Client: My target is the CRISPR-associated endonuclease Cas2 from Selenomonas. The site mixes greasy side chains on strands and loops with charged and polar neighbours. How does a helical minibinder cover the former while accommodating the latter?

Target sequence: MKFLIGYDIAGNRARSRVAKYLEGKAYRIQYSVFLFDGTEREAQEIRAALLALTEAEEGRALFMAPMCEACSARIWKVGKMKEEAEVFIVA

Starting binder: NNNPEEVSEEEAKRILFDFAEQYLRLVGKEIGLSEKEIEFFIEKARHLSNDGLTAAIRASAEEDSLKEFLKKLAAQ

Modelled complex:
């Protein structure tokens, strides 16, 4: 099963630890966005690790979105993302 | 899964769009969009940047957030 994982973390040390952790398990597709291919059990372990690595980070934002057509699984999310991305049409 | 090299911007867009479409269909239906409205927003999403697609996926975590995102998307 595929999971999209993203984060917005202000602290440089915590952000580096998250990136290093995810680089060992997942495929980086953007600066703060990774694609993980694995089991639900492994995804739960990743969520627990992300929470532990960012425990001291005020205003941390984390999300994990499974890709599953047959499931009604919702996006796991902690905190609000700082980025209120402008919606742009790219030609 | 071995990916020691960079993901192309085009490959990242394919991945992000697939996730965005799945969640637009799932959560769009939950907030009461018709099939026509969902297809309209998917077509708009095809033209988003990779940051815009990531924002669409994040907005889908909560119904009110998705509604706000879709209002902005429609205004473009």
């Amino acid at each position: 099963m595929k999971f999209l994982i993203g984060y917005d973390i202000a602290g440089n040390r915590a952000r580096s630890r998250v990136a290093k952790y995810l680089e060992g398990k997942a495929y980086r597709i953007q600066y703060s966005v990774f694609l993980f291919d694995g089991t639900e059990r492994e995804a739960q372990e990743i969520r627990a690790a992300l929470l532990a690595l960012t425990e001291a980070e005020e205003g941390r934002a984390l999300f994990m979105a499974p890709m599953c057509e047959a499931c009604s699984a919702r996006i796991w999310k902690v905190g609000k993302m700082k980025e209120e991305a402008e919606v742009f049409i790219v030609a | 899964n071995n990916n020691p090299e960079e993901v192309s911007e085009e490959e990242a867009k394919r991945i992000l769009f697939d996730f965005a479409e799945q969640y637009l269909r799932l959560v769009g239906k939950e907030i009461g969009l018709s099939e026509k409205e969902i297809e309209f927003f998917i077509e708009k999403a095809r033209h988003l940047s990779n940051d815009g697609l990531t924002a669409a996926i994040r907005a889908s975590a909560e119904e009110d957030s998705l509604k706000e995102f879709l209002k902005k998307l429609a205004a473009q």

Consultant: We can follow binder mutations round by round, comparing each variant with the template, the best design so far. Structures and binding effects alike are computed, not measured, and may be mistaken.

Client: Take Thr54Ile, in helix 3. The threonine hydrogen-bonds to target Gln30 and rests against Phe63.

Consultant: Predicted binding is stronger, so this becomes the template. Isoleucine lies against target Gln30 and Val33. The added nonpolar surface probably outweighs the lost hydrogen bond.

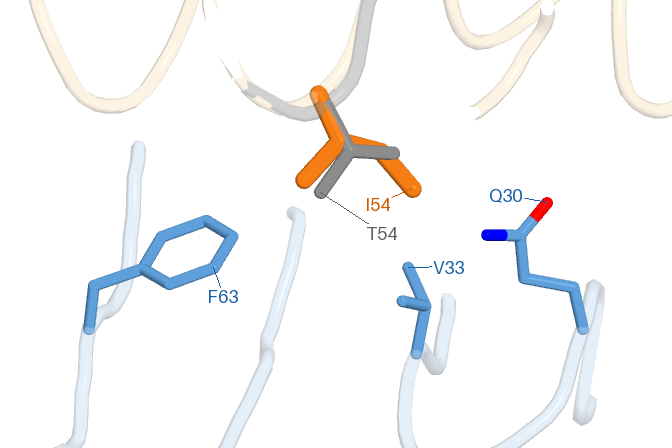
Thr54Ile near target Gln30, Val33 and Phe63, with the old side chain gray, the new one orange and target residues blue. Each close-up shows one of several predicted models, with close polar atoms joined by dashes; the text counts only contacts that most of the models share.

Client: And Phe69Leu, in helix 4? The ring only grazes target Val87.

Consultant: That is predicted to be neutral, and the template stays. Leucine makes no lasting target contact, and binder Asp51 loses a hydrogen bond to target Gln30. Neither seems to matter much.

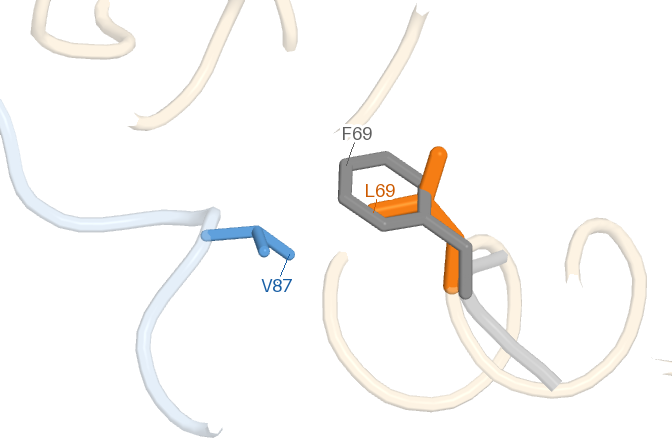
Phe69Leu beside target Val87.

Client: What about Phe19Leu/Leu48Asn? Phe19, in helix 1, covers target Lys2, Phe3, Leu4, Leu35, Ala65 and Met67. Leu48, in a loop, brushes target Val87 and Val90.

Consultant: The pair ranks far worse, with no reliable docking arrangement. Shrinking a broadly engaged ring and making the loop more polar could each be responsible.

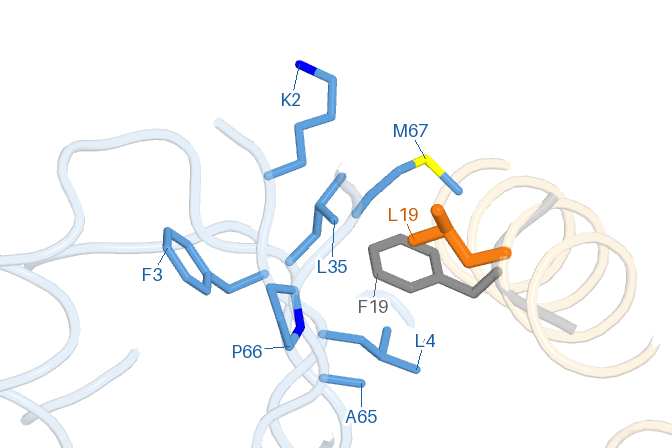
Phe19Leu overlaid on the earlier pose, with target Lys2, Phe3, Leu4, Leu35, Ala65, Pro66 and Met67.

Client: Asn50Ser changes a helix 3 residue that just reaches target Gln30.

Consultant: By the model, this variant is much less likely to bind, and its placement is uncertain. So faint a contact does not explain the loss.

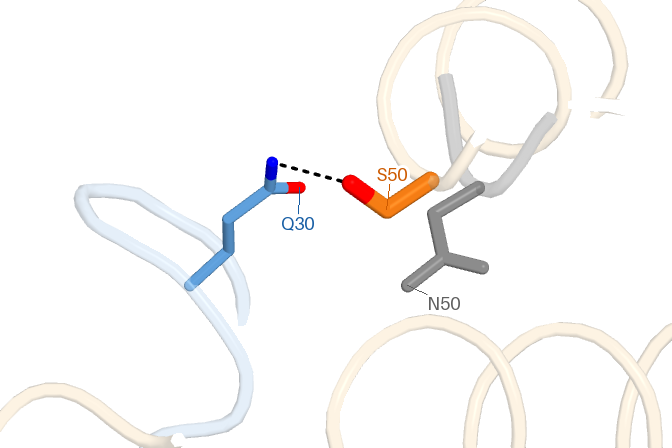
Asn50Ser beside target Gln30.

Client: How about Ser49Leu/Ile57Trp? The loop serine skims target Val90, while Ile57, in helix 3, sits on target Leu4.

Consultant: Predicted binding is much weaker, and no convincing complex emerges. Tryptophan may be too bulky there, though the loop mutation could also be at fault.

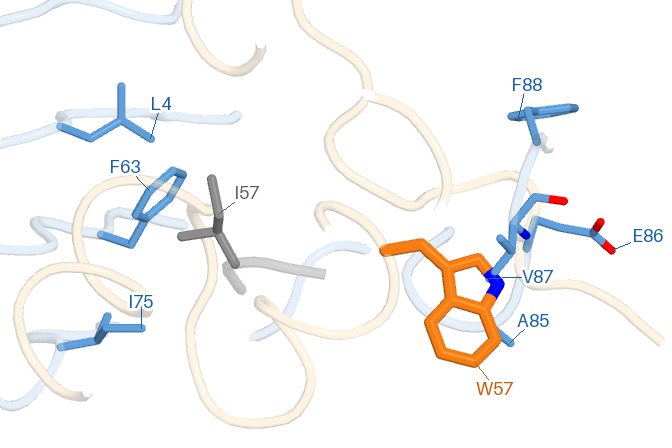
Ile57Trp overlaid on the earlier pose, with target Leu4, Phe63, Ile75, Ala85, Glu86, Val87 and Phe88.

Client: Consider Asn1Phe/Phe19Ile. The terminal asparagine has no stable partner, and Phe19 still covers the target patch around Leu4, Leu35 and Met67.

Consultant: This is expected to hurt. Phe1 finds no partner, and Ile19 keeps only target Met67. The binder shifts, pulling its Val7 and Ile15 off target Ile29. Losing the ring is the likelier cause, although it is not isolated.

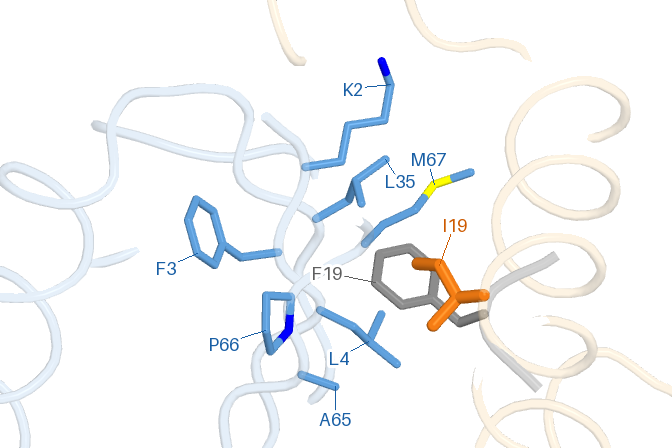
Phe19Ile with target Lys2, Phe3, Leu4, Leu35, Ala65, Pro66 and Met67.

Client: And Glu5Arg/Arg58Ile? Glu5, in the opening loop, makes no steady contact. Arg58, in helix 3, leans on target Phe63 and Met81.

Consultant: Together they are predicted to be beneficial, and both enter the template. Arg5 lies on target Tyr27 and forms a backbone hydrogen bond with Arg28. Ile58 keeps the old partners and adds target Lys77 and Glu84. A better anchored loop or snugger packing could account for the gain.

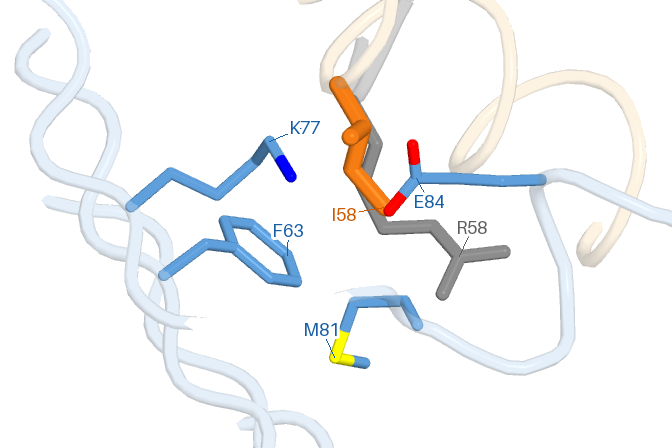
Arg58Ile among target Phe63, Lys77, Met81 and Glu84.

Client: What of Gln22Leu/Lys67Arg? Gln22, in helix 1, touches target Met67 and hydrogen-bonds to the Cys68 backbone. Lys67, in helix 4, has no regular target contact.

Consultant: The variant ranks better, so both are carried forward. Leu22 gives up the hydrogen bond and nestles against target Met67 and Glu69, while binder Arg67 stays unengaged. Leucine plausibly suits the greasy methionine, but the pair shares the credit.

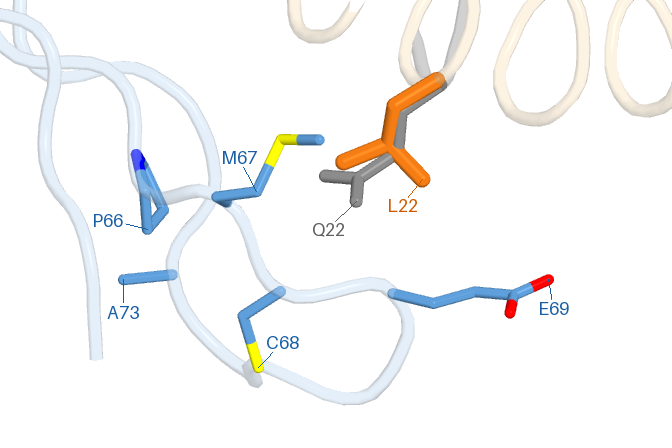
Gln22Leu with target Pro66, Met67, Cys68, Glu69 and Ala73.

Client: Then Glu11Arg/Leu22Ile, both in helix 1? Glu11 has no steady partner, and Leu22 meets target Met67 and Glu69.

Consultant: Binding is predicted to weaken. Arg11 grazes target Tyr27 and Ile22 keeps the same neighbours, but binder Ile57 loses target Leu4. Isoleucine's branching might disturb the helix, or the charge reversal might be unfavorable.

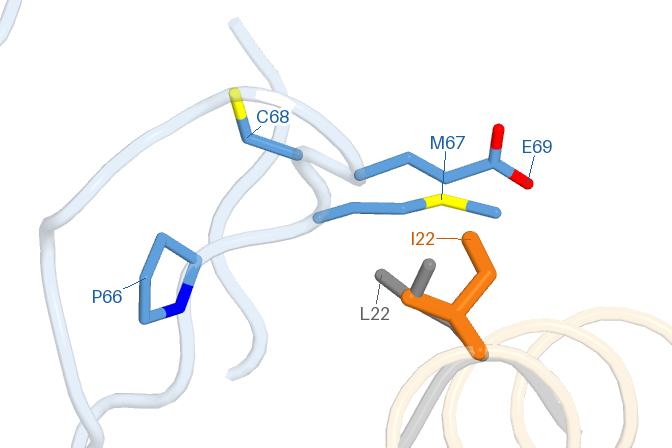
Leu22Ile with target Pro66, Met67, Cys68 and Glu69.

Client: Take Leu48Gln/Gly52Lys. The loop leucine and the helix 3 glycine each lightly touch target Phe88.

Consultant: It ranks much worse, without a dependable binding position. Both mutations bring polar groups near an aromatic ring, and lysine may need room that glycine leaves free.

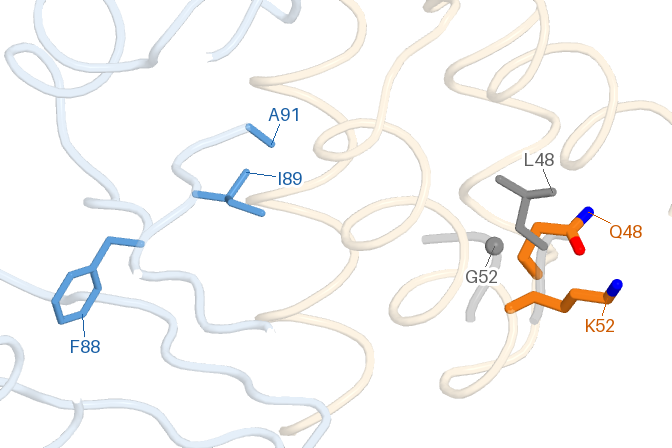
Leu48Gln/Gly52Lys near target Phe88, Ile89 and Ala91.

Client: What about Leu16Lys/Leu26Phe, in helix 1? Leu16 rests on target Leu4, and Leu26 brushes target Glu69.

Consultant: The pair is predicted to be strongly deleterious, leaving the complex ill defined. Burying a charge against target Leu4 would be costly, though the larger ring at position 26 may contribute.

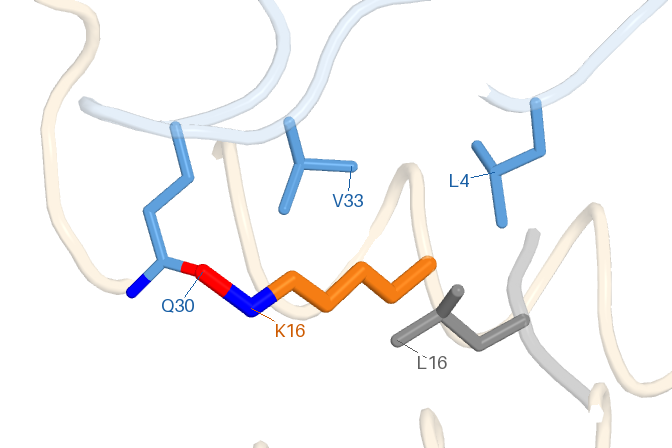
Leu16Lys near target Leu4, Gln30 and Val33.

Client: And Leu48His alone, replacing that marginal contact with target Phe88?

Consultant: Predicted binding is far weaker, with no trustworthy placement. This mutation suffices by itself, so the leucine seems to matter beyond its slight target contact.

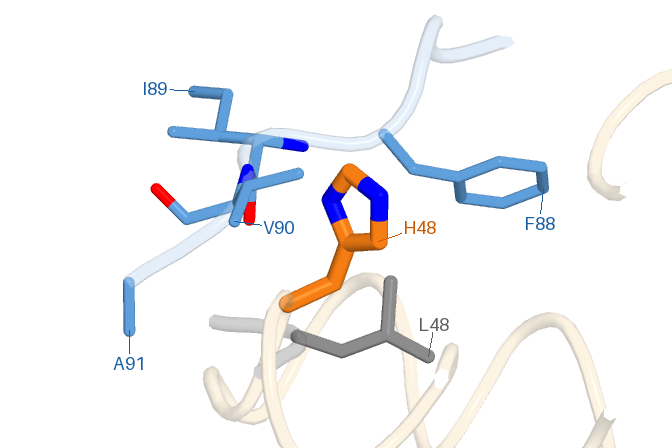
Leu48His overlaid on the earlier pose, with target Phe88, Ile89, Val90 and Ala91.

Client: Leu48Gly removes the side chain beside target Phe88 altogether.

Consultant: That is expected to hurt badly, and the model cannot place the binder with confidence. Every variant replacing Leu48 ranks far worse. Its nonpolar bulk may support the binder's own loop, which target contacts would not reveal.

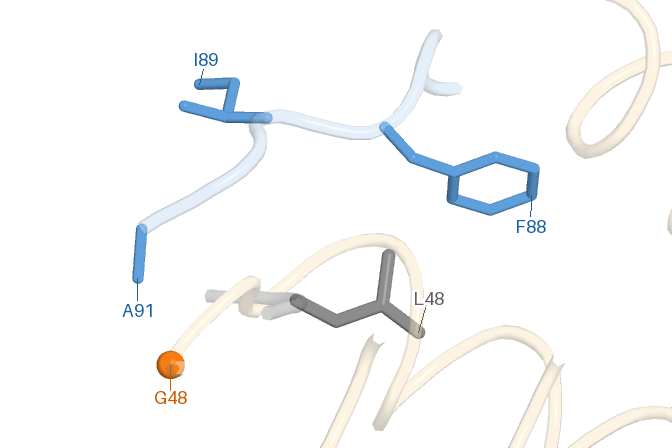
Leu48Gly overlaid on the earlier pose, with target Phe88, Ile89 and Ala91.

Client: How does Tyr23Leu fare, in helix 1? The tyrosine lies across target Ala65, Pro66 and Ile75, hydrogen-bonding to the Pro66 backbone.

Consultant: The model makes it less likely to bind. Leucine retains only target Ile75, presumably because it lacks both the ring's reach and the hydroxyl.

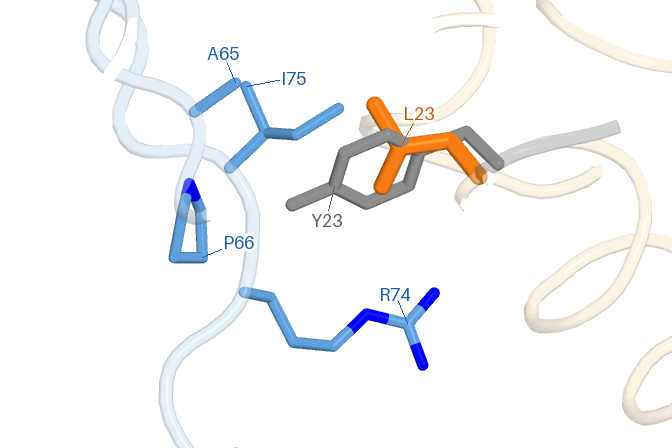
Tyr23Leu with target Ala65, Pro66, Arg74 and Ile75.

Client: And Ile15Leu, in the same helix? The isoleucine bridges target Ile29 and Leu35.

Consultant: It ranks worse. Leucine keeps target Leu35 but loses Ile29, and binder Asn50 loses a hydrogen bond to target Gln30, despite some new contacts elsewhere. The side chains are the same size, so shape is the probable cause.

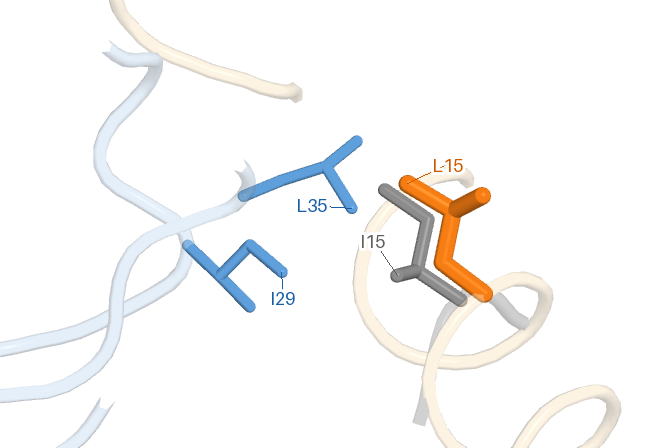
Ile15Leu beside target Ile29 and Leu35.

Client: What about Val7Ala/Gln76Phe, in the loops at either end? Val7 touches target Ile29. Gln76 lies against target Phe88 and hydrogen-bonds to its backbone.

Consultant: Predicted binding is essentially unchanged, so the template stands. Ala7 meets target Tyr27 and Ile29 and makes backbone hydrogen bonds with Tyr27 and Arg28. Phe76 trades Phe88 for target Val90 and Ala91. Gains and losses may cancel.

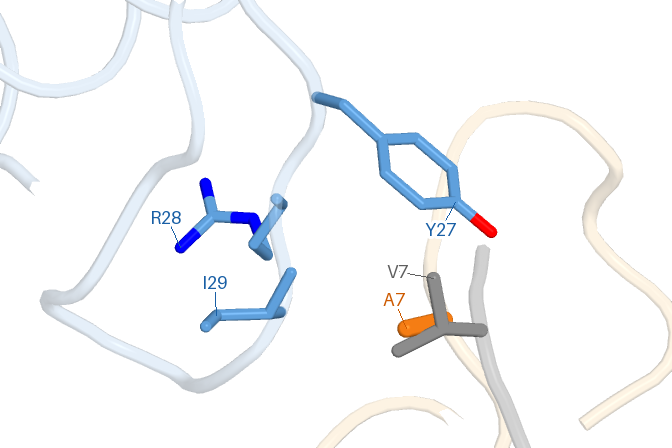
Val7Ala with target Tyr27, Arg28 and Ile29.

Client: Which design comes out best overall?

Consultant: The one carrying Glu5Arg/Gln22Leu/Thr54Ile/Arg58Ile/Lys67Arg. It ranks far better than the start, with a confidently predicted interface.

Final binder: NNNPREVSEEEAKRILFDFAELYLRLVGKEIGLSEKEIEFFIEKARHLSNDGLIAAIIASAEEDSLREFLKKLAAQ

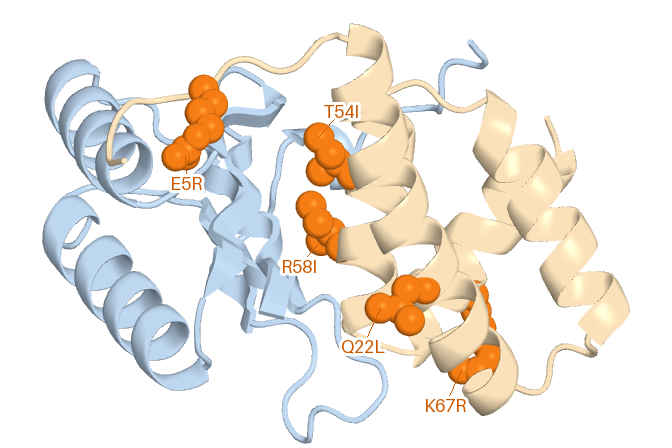
The final complex, with the target pale blue, the binder pale orange and side chains differing from the start shown as orange spheres.

Client: So what does this target want from a binder?

Consultant: The predictions favor a closely fitted hydrophobic face. On helix 1, that means Ile15 against target Ile29 and Leu35, Leu16 on target Leu4, and Phe19 spanning the target from Leu4 to Met67. Binder Leu22 adjoins that methionine, and Tyr23 supplies a ring and a hydroxyl for target Pro66.

On helix 3, they favor branched nonpolar side chains: Ile54 and Ile58, both finally against target Phe63, and Ile57 on target Leu4. Among these, only Ile54 has its benefit isolated. At the rim, the best design places Arg5 on target Tyr27 and keeps a salt bridge from Glu30 to target Arg74.

The predictions also favor preserving binder Leu48 and Asn50, however modest their contacts look. They argue against aliphatic replacements for Tyr23 or reshaping Ile15 and, less certainly because the mutations come in pairs, against shrinking Phe19, charging position 16 or crowding positions 52 and 57.